Substitutions in a minibinder against a putative Mucilaginibacter membrane protein

The starting design was a 68-residue minibinder with two helices, set against a putative membrane protein from Mucilaginibacter, whose sequence here may represent a single domain. All structures and outcomes below are computational predictions, and none was checked by experiment.

Target sequence: MKNKIFFIPLIAVGLLQACSSSEADKGADSTEVLADNGPVAEQSNVSSPAAADTAFANKAAISGMAEVALGKMAAAKGVSAEVKNFGNMMVKDHSMANEELMGIAKNKNITLPTGLDAEHQAKSDSLSKLSGKAFDEGYIKVMKEGHNKTLAIMNQEANGGQDAELKAFAAKTAPVVKHHLDELQSMK

Starting design: SIPEIIIELKLLEAQLMQQLIQIEKESEENEKNGGDEEAQEKLDEAMGEVVMLITEVDLLIKQLKEAA

Co-folded model of the target and the binder:
């Protein structure tokens, strides 16, 4: 078999480097950096939810909505049974988590976002253009990246948050996200 | 300028979509020619990587449009 040479154009790698050096990527990374629950010294003696706990709730709400939306897309458009089944699991598990988070946020007067941010909307838009095996492989990659980030966010809140209910939610949700990530890694 | 950068990003996206089409075609040909498993895994990985690049380009375009 002499046809193992597959075309991976070096041009795509070079163009990606140019985009990275243009600092356009900084916006997304800056958003993720701000999620580290940095110094909150400005909010000493505040009885309302800490800014870091509120930031967690917002990120978790967006992530959960994205996982449900992308899960529905995978259930409908996925080619492999594994991708379709994973999509259905995303809808089920993240809908349950989203409902719990909404209840906690309501009790704490935290207003959650009702739509996707630019990052998750871009992932949805990009995947919506795809079909066949390209959709399946793209979906798996997007979901691996997203679950790695969500696991880190859950662990950060569980270990370093100040609000007992949001910390408990994060601690309960982290193993679920880890299980999803293990499933994704077994798909390759 | 922002509009010029957006045009360049759209051209890059079109190139990435063409690369994705080519990788899918190579994946189909590999399956027809006996389905070398190692080659198939590399093609599948490449598909996923190109999709991630497309998502990054789409995000940059959205951010630039919001800044304009």
């Amino acid at each position: 078999m002499k046809n193992k040479i597959f075309f991976i154009p070096l041009i795509a790698v070079g163009l990606l480097q140019a985009c990275s050096s243009s600092e356009a990527d900084k916006g997304a990374d800056s958003t993720e950096v701000l999620a580290d629950n940095g110094p909150v010294a400005e909010q000493s003696n505040v009885s309302s939810p800490a800014a870091a706990d509120t930031a967690f709730a917002n990120k978790a709400a967006i992530s959960g909505m994205a996982e449900v939306a992308l899960g529905k897309m995978a259930a409908a458009k996925g080619v492999s049974a594994e991708v379709k089944n994973f999509g259905n699991m995303m809808v089920k598990d993240h809908s349950m988590a989203n409902e719990e988070l909404m209840g906690i946020a309501k009790n704490k007067n935290i207003t959650l976002p009702t739509g996707l941010d630019a990052e998750h909307q871009a992932k949805s838009d990009s995947l919506s253009k795809l079909s066949g095996k390209a959709f399946d492989e793209g979906y798996i990659k997007v979901m691996k990246e997203g679950h790695n980030k969500t696991l880190a966010i859950m662990n950060q809140e569980a270990n370093g948050g100040q609000d007992a209910e949001l910390k408990a939610f994060a601690a309960k949700t982290a193993p679920v996200v880890k299980h999803h990530l293990d499933e994704l890694q077994s798909m390759k | 300028s922002i509009p010029e950068i957006i045009i360049e990003l759209k051209l890059l996206e079109a190139q990435l979509m063409q690369q994705l089409i080519q990788i899918e075609k190579e994946s189909e040909e590999n399956e027809k020619n006996g389905g070398d498993e190692e080659a198939q895994e590399k093609l599948d990985e490449a598909m996923g990587e190109v999709v991630m690049l497309i998502t990054e380009v789409d995000l940059l375009i959205k951010q630039l449009k919001e800044a304009a």

Binder helix 2 lay along the target from A118 to E145, packing through residues including M47, V51, M52, T55 and L59. Helix 1 placed M17 on target L130, and L20 and E24 on target A134. Acidic binder residues formed salt bridges with target K129, K133 and K141.

1. Q40E and L59Y together strengthened the modelled interaction. Both lie in binder helix 2. Q40 had only grazed target K133, whereas E40 formed a salt bridge with it, and Y59 packed on target A118 and E119 as leucine had. The new charge pair is a plausible cause, although the larger ring may also have contributed. Both substitutions were kept.

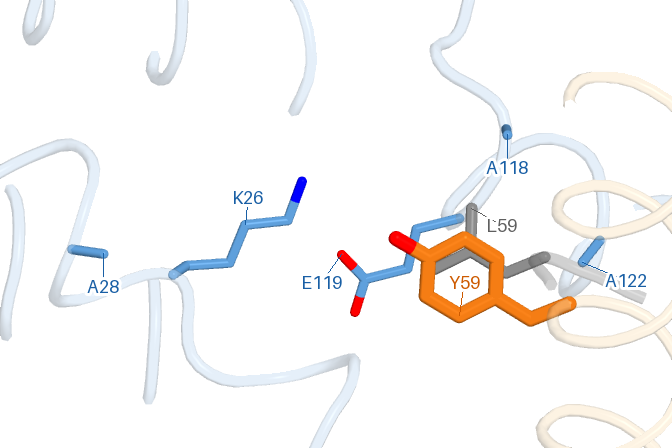
L59Y near target A118, E119 and A122, with the old side chain in gray, the new one in orange and target residues in blue. The close-ups each come from a single predicted structure, whose polar contacts are dashed; the text counts only contacts that most of the models share.

2. With E49D and L53E added in helix 2, the modelled interaction became stronger. The shorter D49 retained the salt bridge to target K141 but no longer packed against it. Position 53 went from brushing target L10 to brushing target I8, and the binder shifted. These contacts do not readily explain the gain. This variant became the best design so far.

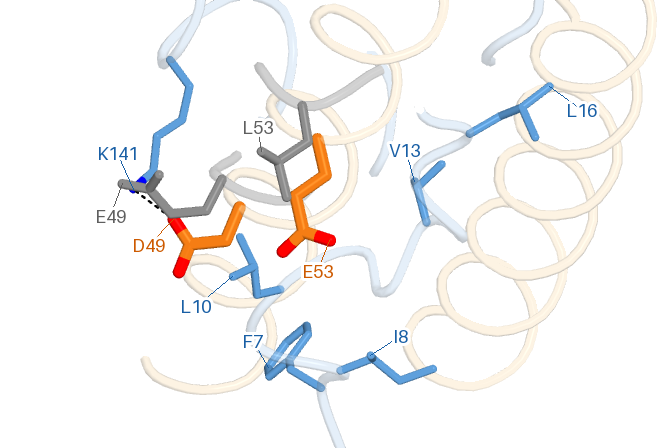
L53E and E49D with target I8, L10 and K141.

3. T55V and K62I, in helix 2, gave a stronger modelled interaction and were carried forward. V55 packed on target K123 and S126 as threonine had, while I62 remained on target A118, Q121 and A122 but gave up lysine's salt bridge to D125. The binder moved, bringing its L12, I23 and I54 onto target L15, I8 and S126, respectively. Nonpolar side chains cost less to bury, which may have outweighed the lost charge pair.

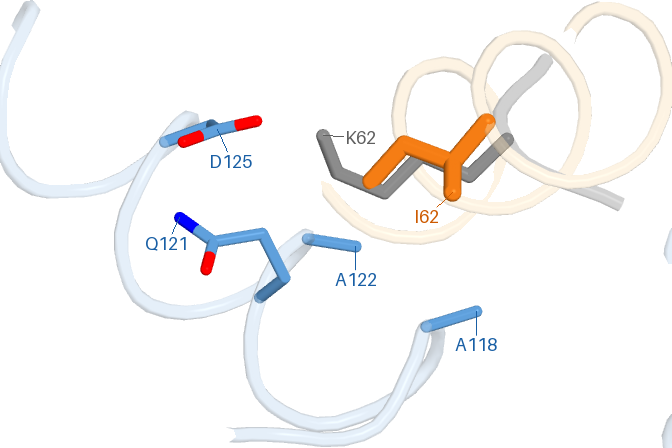
K62I with target A118, Q121, A122 and D125.

4. V50T with I54L left the modelled interaction about the same, and neither was kept. Position 50 had no consistent target contact either way, and L54 packed on target S126 like its isomer. As the binder shifted, its L60 gained target L16, while its L12, L20 and I23 lost their packing.

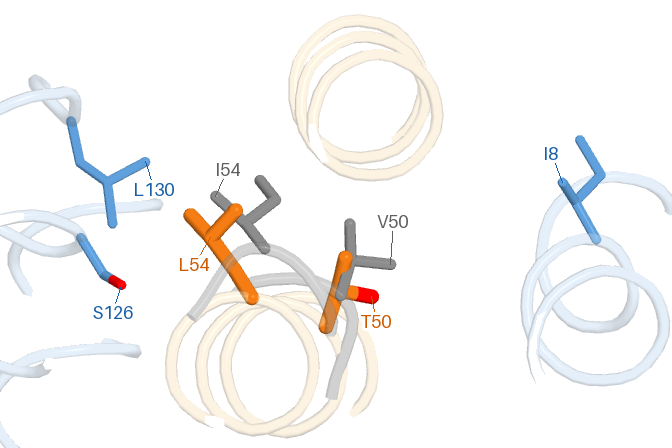
I54L and V50T with target I8, S126 and L130.

5. E8Q and Q22E made little difference to the modelled interaction and were not retained. Neither helix 1 position engaged the target steadily before or after, which probably explains why relocating a negative charge mattered so little. Binder L12 and I23 again lost their contacts in a shifted pose.

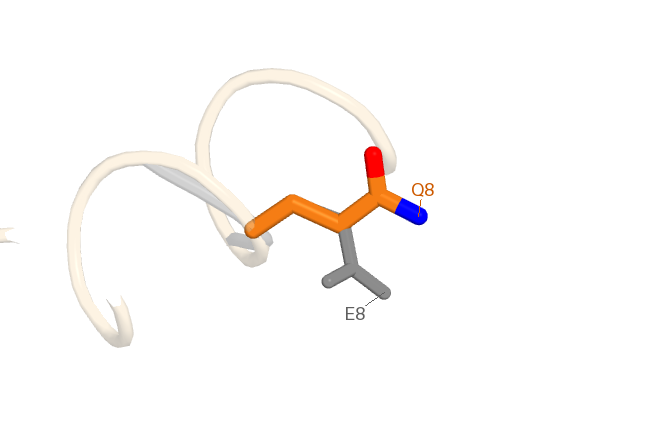
E8Q, with the old binder laid onto the new pose and no target residue close enough to draw.

6. E24L combined with E45M made the modelled interaction much weaker, and both were discarded. In helix 1, E24 had packed on target A134 and hydrogen-bonded to its backbone. Leucine cannot make that bond with its side chain, and only skimmed target K133 and A134. In helix 2, M45 lost the glutamate's marginal contact with target K141 and K188. The binder shifted, its M47 left A134, and its L12 and I23 lost their packing. The missing hydrogen bond is the likeliest cause, though E24L was not tried alone.

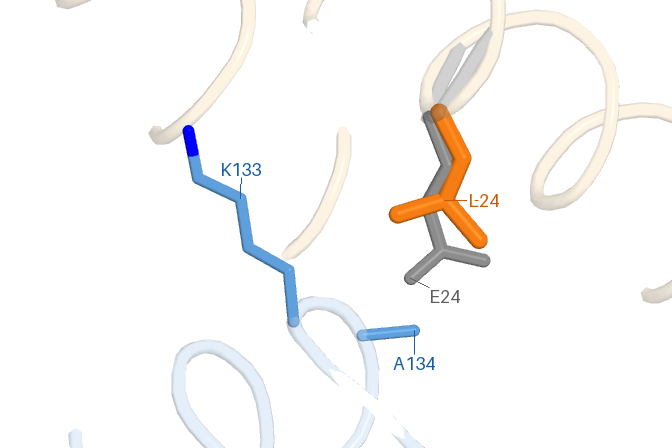
E24L with target K133 and A134, the old binder laid onto the new pose.

7. After A46G and M47I, the modelled interaction was essentially unchanged, so the best design so far stood. In helix 2, position 46 stayed clear of the target, and I47 covered target K133, A134 and E137 as methionine had. In the shifted pose, binder D58 gained a hydrogen bond to the backbone of target S126, while binder L12, L20 and I23 lost their packing.

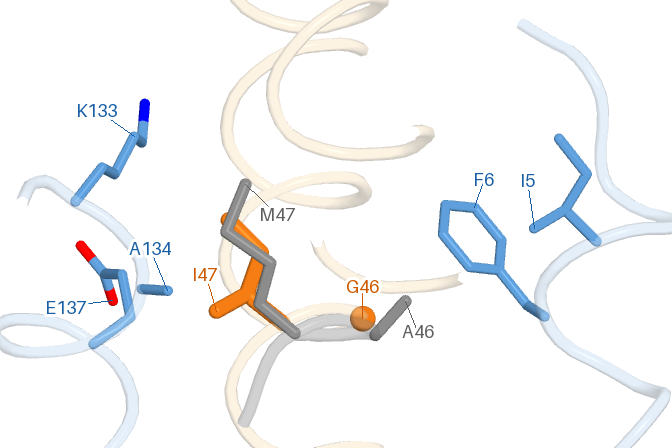
M47I and A46G with target K133, A134 and E137.

8. Pairing E8Q with M47I also had no clear effect on the modelled interaction, and the pair was dropped. Q8 made no steady contact and I47 preserved methionine's partners, although binder L12 and L20 slipped off target L15 and A134. Position 47 appeared to accept a branched hydrophobic side chain as readily as a flexible one.

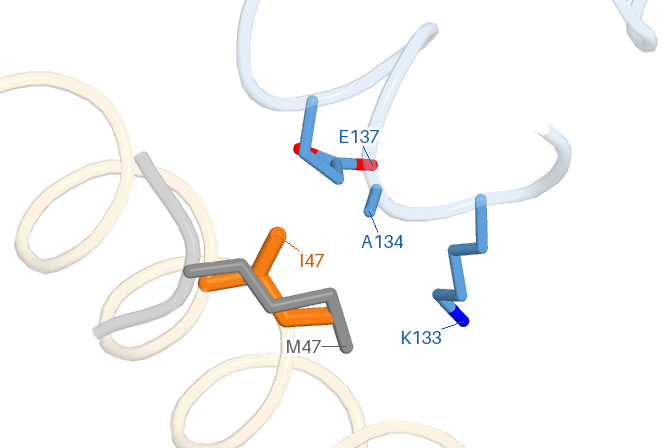
M47I with target K133, A134 and E137.

9. M47I with G48I yielded a modelled interaction of similar strength and was not adopted. I47 behaved as before. Next to it, G48 had scarcely reached target E137 and K141, whereas I48 packed on both. However, the binder shifted, its D49 lost the salt bridge to K141, and its L12 and I23 disengaged, possibly offsetting the added packing.

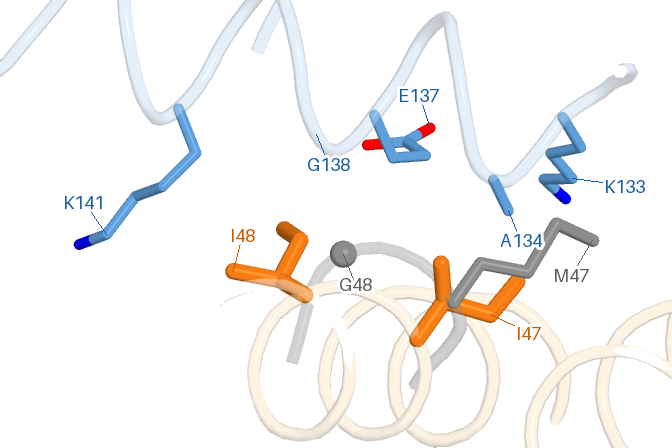
M47I and G48I with target K133, A134, E137, G138 and K141.

10. Q19R and E26M, in helix 1, neither strengthened nor weakened the modelled interaction appreciably and were set aside. Q19 had packed on target I8, and E26 had grazed target K4 and I5. Neither replacement held a steady contact, suggesting that this edge of the interface contributed little.

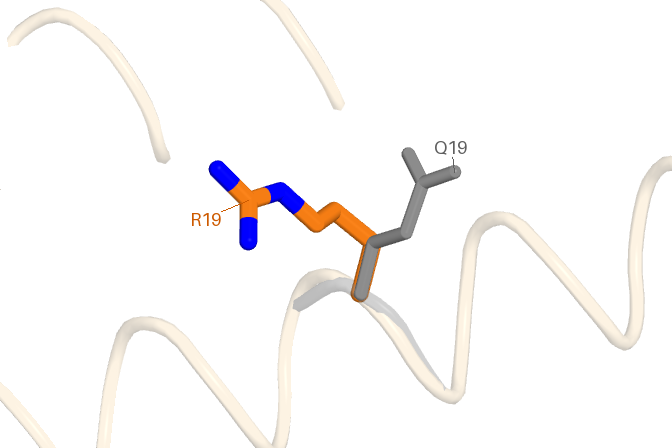
Q19R, with the old binder laid onto the new pose and no target residue close enough to draw.

11. The modelled interaction stayed about level with E4A and I54L, which were not kept. Position 4, in helix 1, had no steady partner in either form, and L54 again rested on target S126. As in variant 4, binder L12, L20 and I23 lost their packing without evident cost.

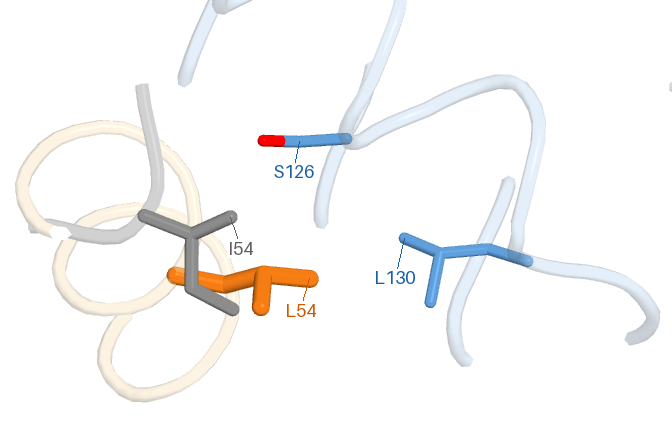
I54L with target S126 and L130.

12. E26K with E66N produced no real change in the modelled interaction and was not carried forward. K26 sat near the like charge of target K2, and N66, late in helix 2, lost the glutamate's slight contact with target A118. Binder L12 moved from target L15 to F6, and binder I23 left target I8. Any repulsion may have been mild because peripheral lysines can turn toward solvent.

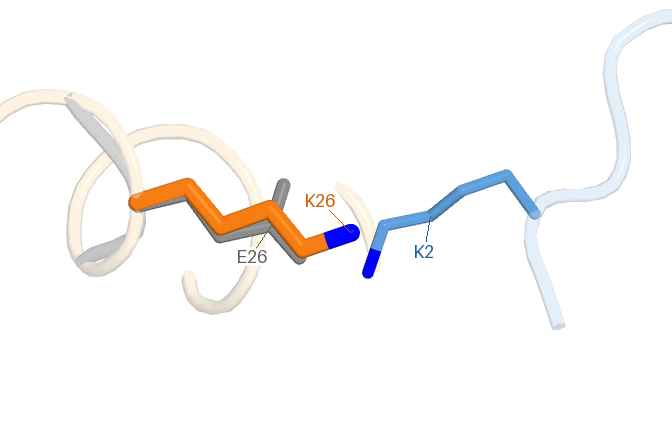
E26K with target K2, the old binder laid onto the new pose.

13. Q19R and Y59K left the modelled interaction comparable in strength, and the best design so far was retained. R19 again lacked glutamine's contact with target I8. K59 packed on target A118 and E119, presumably through its aliphatic stem, but not on A122, which tyrosine had by then reached. An aromatic ring therefore seemed dispensable here.

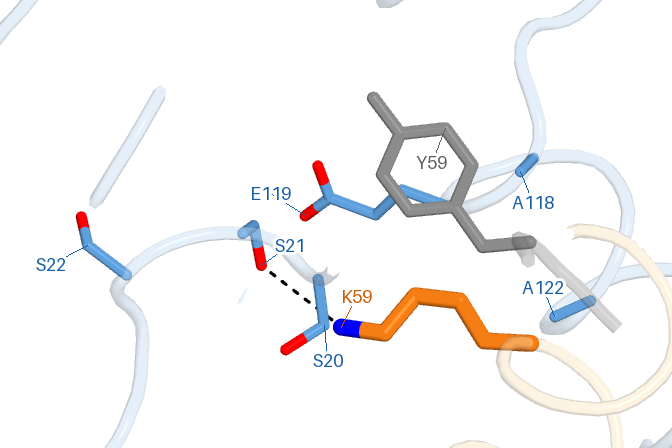
Y59K with target A118, E119 and A122.

14. Q22W and E66R scarcely altered the modelled interaction and were not taken up. Despite its size, W22 found no steady partner. R66 packed on target A118, which glutamate had only brushed, but binder Y59 lost target A122 and binder L12 lost target L15.

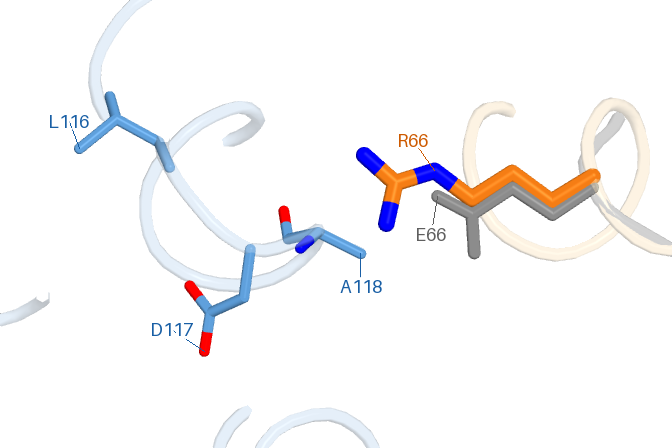
E66R with target L116, D117 and A118.

15. L9F together with I54N weakened the modelled interaction sharply, and both were rejected. In helix 1, F9 packed on target L15 as leucine had. N54 replaced isoleucine's packing on target S126 with a hydrogen bond. The binder shifted, its V55 also left S126, and its L12 and I23 lost their contacts. Since leucine was tolerated at 54, a polar amide may suit this site poorly, but the bulkier F9 could also be responsible.

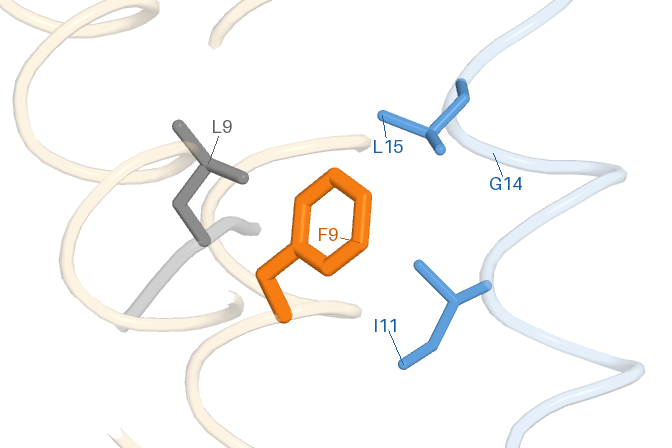
L9F with target I11, G14 and L15.

16. With L12Q and D44N, the modelled interaction remained much the same, and neither was retained. Q12 packed on target P9 instead of L15, and binder I23 left target I8. In helix 2, N44 traded a salt bridge with target K133 for a hydrogen bond and still packed on target E137, now without a like charge beside it. The lost attraction and relieved repulsion may have balanced.

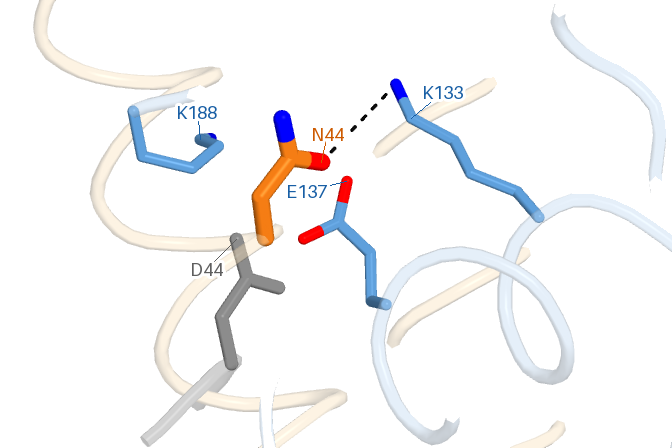
D44N with target K133, E137 and K188.

The best design overall was variant 3, carrying Q40E, E49D, L53E, T55V, L59Y and K62I. Its modelled interaction was far stronger than that of the starting design, and its interface was predicted with confidence.

Final design: SIPEIIIELKLLEAQLMQQLIQIEKESEENEKNGGDEEAEEKLDEAMGDVVMEIVEVDYLIIQLKEAA

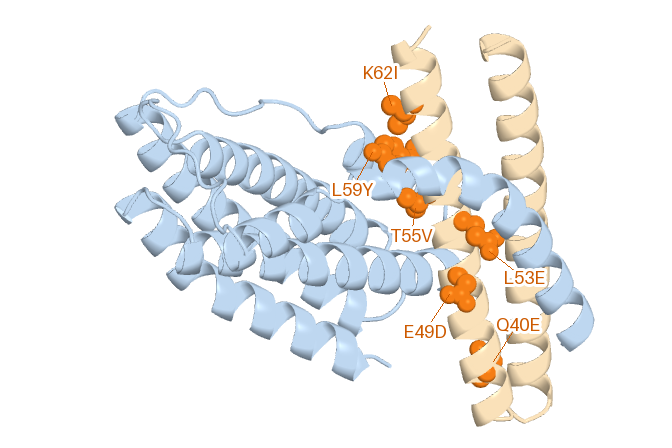
The whole final complex, with the target in pale blue, the binder in pale orange and side chains that differ from the start as orange spheres.

The predictions favored a largely nonpolar binder face along target A118 to E145, formed by M17, L20, M47, V51, M52, I54, V55, Y59 and I62. Isoleucine also served at 47, leucine at 54 and lysine at 59. Acidic binder residues bordered this face: E13 and D58 at target K129, E31, E40 and D44 at target K133, and D49 at target K141, although asparagine was tolerated at 44. Binder contacts with target I8 and L15 came and went with little predicted effect, and substitutions at binder positions 4, 8, 22, 26 and 66 brought no evident gain. The predictions favored keeping binder E24 for its hydrogen bond to the backbone of target A134, and a hydrophobic residue at 54 against target S126. They argued against E24L with E45M and L9F with I54N, though neither large loss could be assigned to a single substitution.